Following an antibody Fv across a nucleotidyltransferase surface

A tyrosine sits at one end of a helix on our target, a bacterial polymerase beta nucleotidyltransferase domain-containing protein. Around it lie nonpolar side chains, and farther off are an arginine and a cluster of aspartates. The binder is an antibody Fv. Every structure and binding outcome here comes from computation, and none from a laboratory measurement.

The target sequence is: MTHLDKEAIKKDVVRCLAGAKEIRRIVVFGSFLTADAPNDIDVAVFQESKAPYLELAMKYRKMLRPVYRKIAVDVIPVRPEPEQTSFLGEIEAGEVVYER

The starting binder is: VH: QVQLVQSGAEVKKPGSSVKVSCKASGYTSTFTLFNWVRQAPGQGLEWMGWIFLASGETYYNPKFKGRVTITADKSTSTAYMELSSLRSEDTAVYYCARGPFPGYLDYWGQGTTVTVSS VL: DIVMTQSPDSLAVSLGERATINCRSSQSLLEGDGIMYLEWYQQKPGQPPKLLIYKVSRRASGVPDRFSGSGSGTDFTLTISSLQAEDVAVYYCFHNPLVNNTFGGGTKVEIK

Predicted starting complex, target first:
């Protein structure tokens, strides 16, 4: 099995997104963390850009293309909000793989 | 546990406008897309557009080309869809839909029937 | 723009038998992130649609195991392994990449 690939994939996600200075935190969540053979990786990207949601989503999708050789990546740009966290519970239960 | 409740049925004349509301309850996050989908009698589903509640950013199906305006009041978790220059072919049930985050549509409103007749 | 074509338009299946619904896109649904944003919705008469499947094959919460999704590229399938009476509905595929989202035309499933 290639289960050690989970750590390599998480490192690749961080490396591929390194050029985006607006990023403050990257969280891996969902079935990637718990499944033996996940089909994709869900990635929340907490960031401070004023750019529109669609623009950021497309930007991060393009930056993460090198990870696709190993696994499909579902990336979700997240803008910090003071108190709207109930929707984000699955993300809050995730693994922080980058934070500054 | 999100409930989407839409405004009541409307009967409209051709050339007028209609504004349908969709209020979310039990779930207060603004980090979601409110989608609008319509269904003419006996026909399939047709996606109209979405609004990102947190920012007010919108994206529209080009088919409606400036006739649809989607707005929101994030303090009340309410989205609105306004369709202008109504035609008889705009007669349909209009649904709002959203998910727990931007993506698939897990929660749907009950639908609002709009009838356009002279 | 991507066109989503469903077949058949209608399907009659005996209780307990397999129902197979096809959805074909005019071009590949594979996005730059490696995800295909292909979803399946069930709509019973007089009700709003209900999500069954997202990302081709992921079953939504509370959806019975008899529903499964598969496919890649341009060809996608919803399978009901053992049709139940409550499965009588119209089924729609939906391409939902957030840009130019598109429903298929629907497939009506009835009991033979």
């Amino acid at each position: 099995m290639t289960h050690l690939d989970k750590e390599a994939i998480k490192k690749d996600v961080v490396r591929c997104l390194a050029g985006a200075k607006e990023i403050r935190r990257i969280v891996v969540f969902g079935s990637f963390l718990t499944a033996d053979a996940p089909n994709d990786i869900d990635v929340a990207v907490f960031q401070e850009s004023k750019a529109p949601y669609l623009e950021l989503a497309m930007k991060y999708r393009k930056m993460l293309r090198p990870v696709y050789r190993k696994i499909a990546v579902d990336v979700i740009p997240v803008r910090p909000e003071p108190e709207q966290t109930s929707f984000l519970g699955e993300i809050e239960a995730g693994e922080v793989v980058y934070e500054r | 546990q999100v409930q989407l409740v839409q405004s009541g049925a409307e009967v409209k004349k051709p050339g007028s406008s209609v504004k349908v509301s969709c209020k979310a309850s039990g779930y207060t996050s603004t980090f979601t897309l409110f989608n609008w989908v319509r269904q003419a009698p006996g026909q399939g589903l047709e996606w109209m557009g979405w609004i990102f509640l947190a920012s007010g950013e919108t994206y529209y199906n080009p088919k409606f080309k400036g006739r649809v305006t989607i707005t929101a009041d994030k303090s009340t978790s309410t989205a609105y869809m306004e369709l202008s220059s109504l035609r008889s072919e705009d007669t349909a049930v209009y649904y709002c839909a959203r998910g727990p985050f931007p993506g698939y549509l897990d929660y749907w409103g009950q639908g609002t029937t709009v009838t356009v007749s002279s | 723009d991507i066109v989503m074509t469903q077949s058949p338009d209608s399907l009659a299946v005996s209780l307990g038998e397999r129902a197979t619904i096809n959805c074909r896109s005019s071009q590949s649904l594979l996005e730059g992130d490696g995800i295909m944003y292909l979803e399946w919705y069930q709509q019973k008469p007089g009700q709003p649609p209900k999500l069954l499947i997202y990302k081709v094959s992921r079953r939504a919460s509370g959806v019975p195991d008899r529903f499964s999704g598969s496919g890649s590229g341009t060809d996608f399938t919803l399978t009901i392994s053992s049709l139940q009476a409550e499965d009588v509905a119209v089924y729609y595929c939906f391409h939902n990449p957030l840009v130019n989202n598109t429903f298929g035309g629907g497939t009506k499933v009835e009991i033979k």

H: and L: mark the binder's heavy and light chains, numbered sequentially rather than by an antibody scheme, and residues without a prefix belong to the target. Initially, the heavy chain covers that tyrosine, Y53, along with L54, I76, V78 and F87. The light chain also reaches L54 and forms salt bridges with R61, D40, D42 and D74. Each design is built on and compared with the incumbent, the best so far.

We begin with two substitutions, P to N at position H:100 and V to F at position L:99. The binder's predicted hold on the target is far weaker, and both are dropped. H:P100 in CDR-H3 only grazes F87, while L:V99 in CDR-L3 rests against L54. The variant has no reliable pose. Losing proline may loosen one loop, or phenylalanine may crowd the other, but we cannot separate the two.

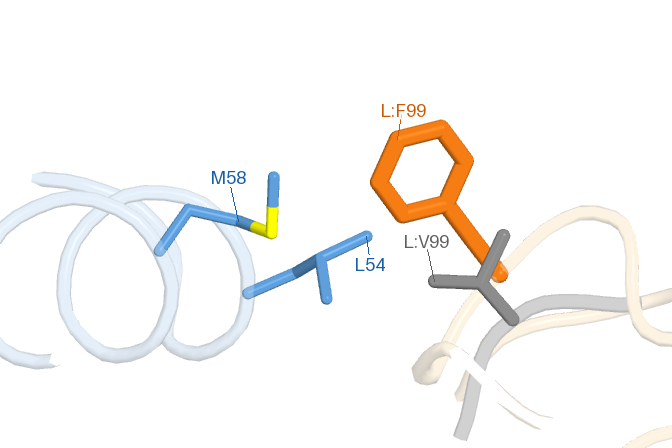
V to F at position L:99 near L54 and M58, with the old side chain gray, the new one orange and target residues blue. Throughout, dashed lines are the polar contacts of just the one model drawn; the description keeps to bonds found in a majority of the models.

Next is I to P at position L:35, in CDR-L1. This variant shows better predicted binding and becomes the incumbent. Isoleucine lies against A72, V73 and D74, and proline keeps V73 and D74. Elsewhere, H:P102 gains I76, while H:S29 and H:F101 lose F87. Since proline adds no contact itself, the benefit may come from stiffening the loop beside the target's strand.

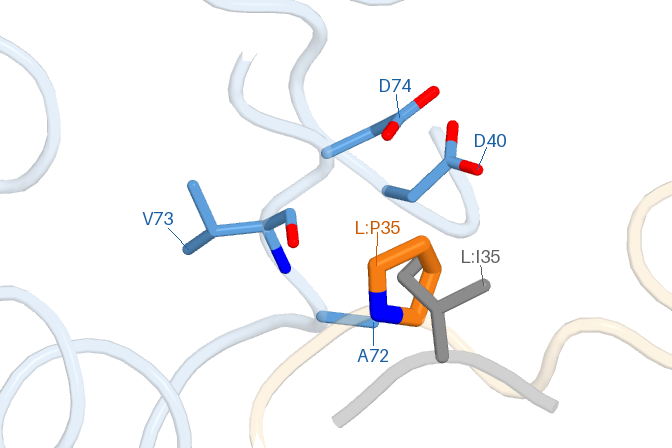
I to P at position L:35, with A72, V73 and D74.

Now take Y to T at position H:27, in CDR-H1. Against the target, this makes for a better binder in the prediction, and it is carried forward. The tyrosine touches F87 in the starting design but has no steady contact in the incumbent, and threonine has none either. The contacts do not explain the gain.

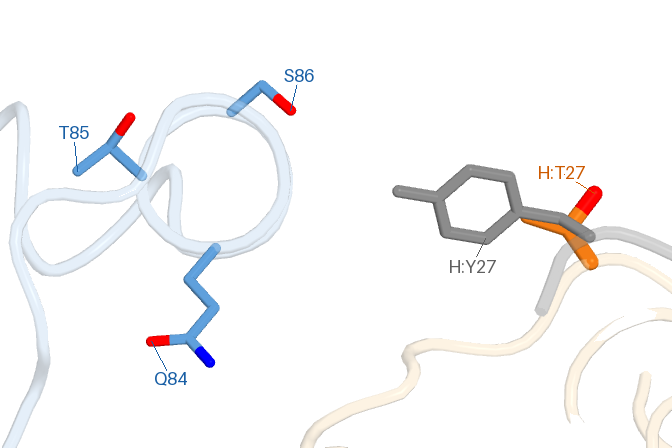
Y to T at position H:27, with Q84, T85 and S86.

The next design pairs F to Y at position H:31 with G to S at position H:99. Binding is expected to stay about level with the incumbent, so neither is kept. In CDR-H1, H:F31 contacts Y53, I76 and V78. Tyrosine trades V78 for F87 and adds a hydrogen bond to Y53. Position H:99 makes no steady contact with either residue. Some packing is gained elsewhere, but L:K55 loses its salt bridge to D42, so gains and losses may cancel.

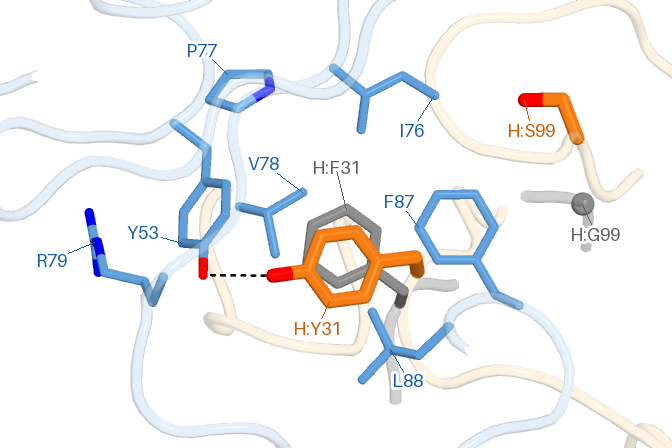
F to Y at position H:31 and G to S at position H:99, with Y53, I76, V78 and F87.

With Y to N at position L:37, the modelled hold on the target is weaker, and the incumbent stays. This CDR-L1 tyrosine lies against R61 and hydrogen bonds to both R61 and D74. Asparagine hardly reaches R61. It can form hydrogen bonds too, but probably lacks the length to make these ones and the broad ring to support the arginine.

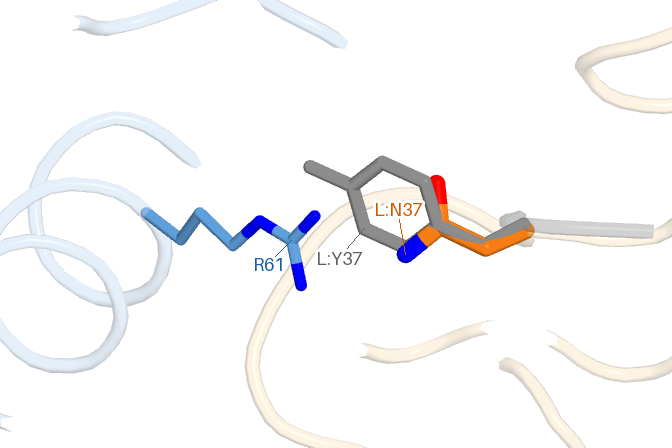
Y to N at position L:37 beside R61, with the old binder laid onto the new pose.

The design with F to Y at position H:52 shows poorer predicted binding and is set aside. Either ring in this CDR-H2 position contacts Y53, and the hydroxyl allows a new hydrogen bond to the P77 backbone. However, the pose shifts. Although other contacts form, H:F31 loses Y53, L:V99 loses M58 and L:K55 loses D42. In this setting, the rearrangement seems to cost more than the new bond returns.

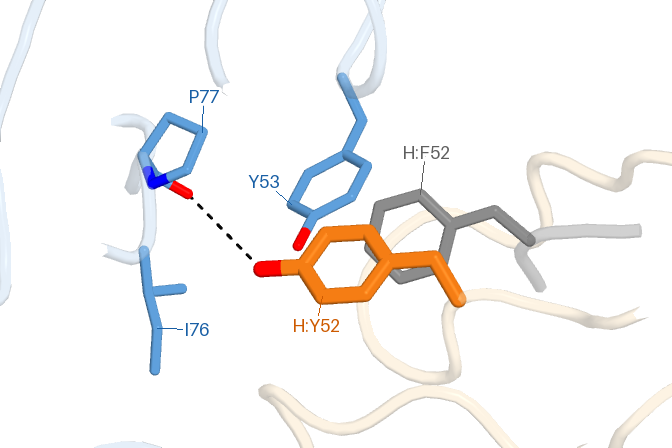
F to Y at position H:52, with Y53, I76 and P77.

Consider R to Y at position L:58 together with P to F at position L:97. The pair makes for a much worse binder in the prediction and is discarded. In the incumbent, L:R58 of CDR-L2 forms a salt bridge with D40, and the backbone of L:P97 in CDR-L3 hydrogen bonds to R61. The variant cannot be placed with confidence. It removes a charge and a loop constraint at once, so neither can be singled out.

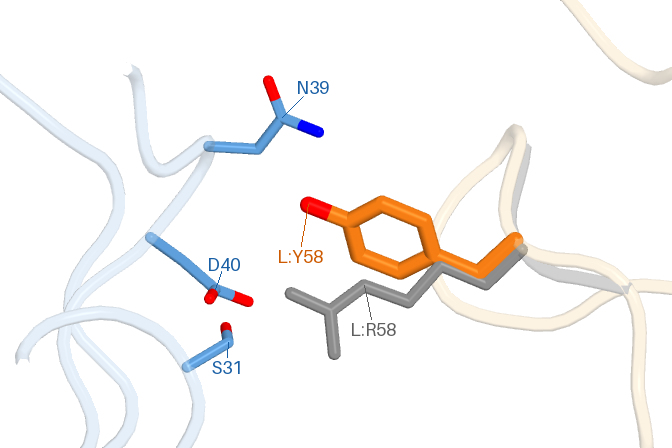
R to Y at position L:58 near N39 and D40, with the variant laid onto the earlier design's pose.

F to Y at position H:31 returns, now with G to L at position L:32. Binding is expected to increase, and both substitutions enter the incumbent. The tyrosine keeps Y53 and V78, gives up I76 and hydrogen bonds to the P77 backbone. In CDR-L1, L:G32 brushes Y68, whereas leucine has no steady contact. The new bond is a tempting explanation, but the earlier pairing with this tyrosine came out level, and leucine could act through loop shape. The credit belongs to the pair.

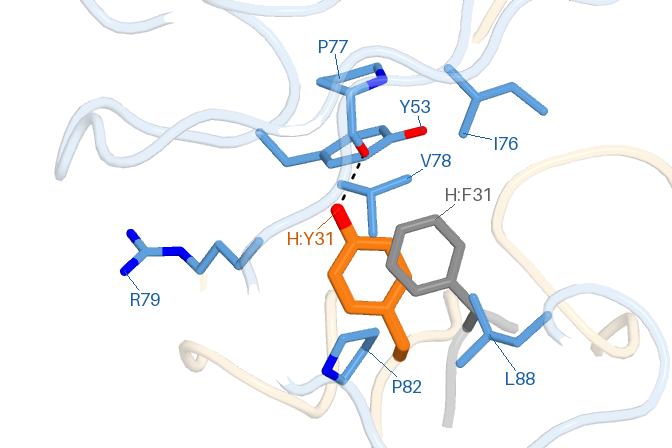
F to Y at position H:31, with Y53, P77 and V78.

In the design with Y to L at position H:31, the predicted hold is weaker, so tyrosine stays. Leucine keeps V78 and reaches Q84 and L88, but loses Y53 and the bond to P77. The light chain also gives up contacts with Y68, D74 and D42. An aromatic ring, whether phenylalanine or tyrosine, appears to span this patch better than a shorter, branched side chain.

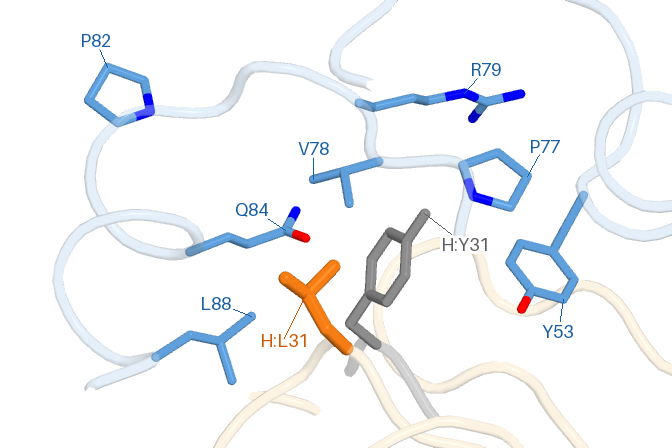
Y to L at position H:31, with Y53, P77, V78, Q84 and L88.

The design with T to D at position H:28 shows essentially unchanged predicted binding and is not adopted. This CDR-H1 threonine has no steady contact, and aspartate only skims Q84 and T85. A charge at the rim can remain in water, which probably explains its small effect.

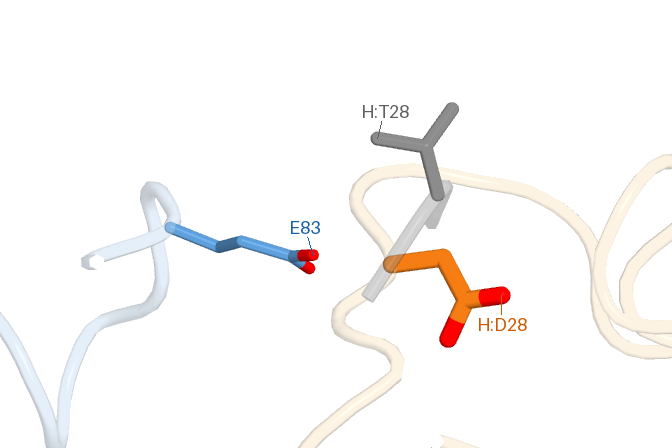
T to D at position H:28, with E83.

Three substitutions now come together: T to I at position H:30, F to Y at position H:52 and R to N at position L:58. They make for a better predicted binder, and all are carried forward. H:I30 reaches Q84, where threonine had no steady contact. H:Y52 keeps Y53. L:N58 gives up arginine's salt bridges to D40 and D42 and only brushes N39 and D40. Meanwhile, H:F101 gains I91, and H:Y31 loses Y53 and its bond to P77. Extra packing may outweigh the lost polar contacts, but no single substitution can claim the gain. Notice that H:Y52 fared worse alone in an earlier incumbent, so context matters.

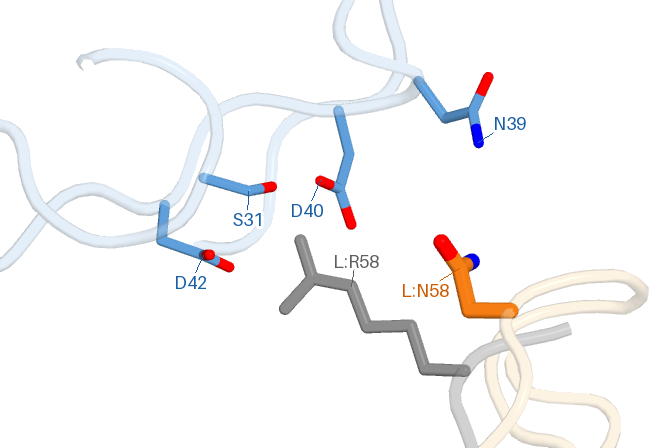
R to N at position L:58, with N39, D40 and D42.

With P to R at position L:97, binding is expected to fall far below the incumbent's, and proline stays. Its backbone hydrogen bond to R61 is part of a well-defined pose, while the variant yields none we can trust. Both designs that replace this proline fare badly, suggesting that it shapes CDR-L3 or that large side chains do not fit. Arginine may also repel R61.

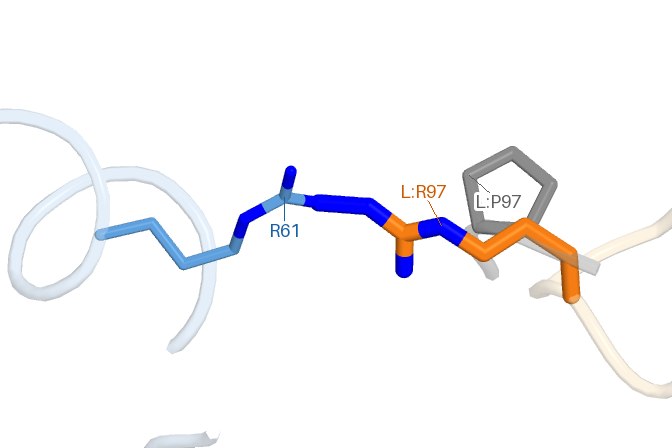
P to R at position L:97, beside R61.

For F to G at position H:101, the computed hold is much weaker, and the design is dropped. This CDR-H3 ring nestles against I76, L88 and I91, whereas glycine scarcely meets I76. L:Y37 also loses its bond to D74, and L:L98 loses Y53. Removing the ring probably leaves a nonpolar patch uncovered and makes the loop more flexible.

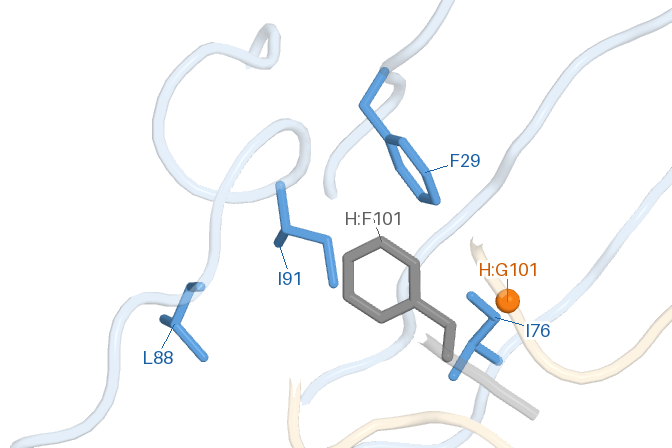
F to G at position H:101, with F29, I76, L88 and I91.

The design with P to H at position L:35 shows far poorer predicted binding, so proline remains. Proline sits against V73, but histidine only grazes A72 and V73. Elsewhere, contacts with Q84, L88 and K62 disappear. Taken with the isoleucine result, this suggests that the position suits a nonpolar side chain, preferably a compact, rigid one.

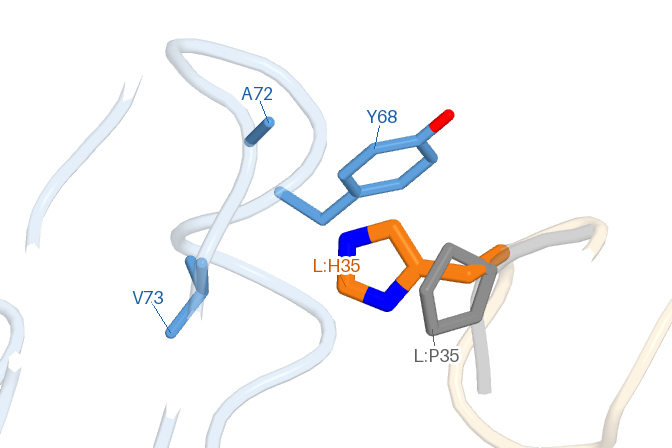
P to H at position L:35 near Y68, A72 and V73, with the old binder laid onto the new pose.

L to Y at position L:98 makes for a much worse predicted binder and is not kept. This CDR-L3 leucine fits among Y53, L54, M58 and R61 on the target's helix. With tyrosine, no dependable pose emerges. A longer, rigid ring with a polar tip plausibly overfills a space that leucine already suits.

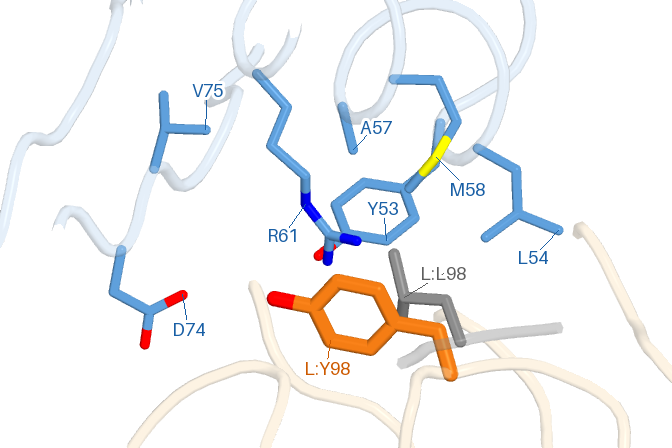
L to Y at position L:98, with Y53, L54, M58 and R61.

The best design overall is the incumbent carrying H:T27, H:I30, H:Y31, H:Y52, L:L32, L:P35 and L:N58. Its modelled interface is confident, and its predicted binding is far better than the starting binder's.

Its sequence is: VH: QVQLVQSGAEVKKPGSSVKVSCKASGTTSIYTLFNWVRQAPGQGLEWMGWIYLASGETYYNPKFKGRVTITADKSTSTAYMELSSLRSEDTAVYYCARGPFPGYLDYWGQGTTVTVSS VL: DIVMTQSPDSLAVSLGERATINCRSSQSLLELDGPMYLEWYQQKPGQPPKLLIYKVSNRASGVPDRFSGSGSGTDFTLTISSLQAEDVAVYYCFHNPLVNNTFGGGTKVEIK

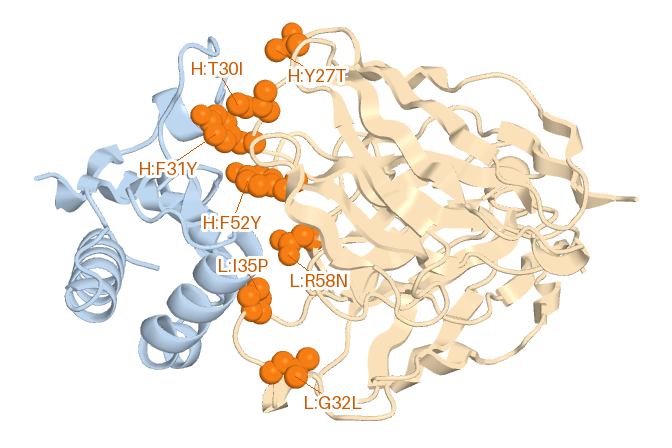
The whole final complex, with the target pale blue, the binder pale orange and side chains that differ from the start as orange spheres.

For this target, the predictions favor well-fitted nonpolar packing supported by a few polar contacts. They favor leucine at L:98 against the Y53 to R61 helix, phenylalanine at H:101 against I76, L88 and I91, and an aromatic ring at H:31 over V78. Tyrosine at L:37 links R61 and D74, and proline is preferred at both L:35 and L:97. H:E57 bonds to the backbone of Y53 and L54, and L:K55 pairs with the aspartate cluster, although neither is tested by substitution. The rim is more forgiving: H:27 benefits from threonine, H:28 tolerates a charge, and the L:58 salt bridges can be given up in the right combination. The predictions argue against shrinking H:101 or L:37, enlarging L:98, replacing the prolines at L:35 and L:97, or judging a substitution by a new hydrogen bond alone.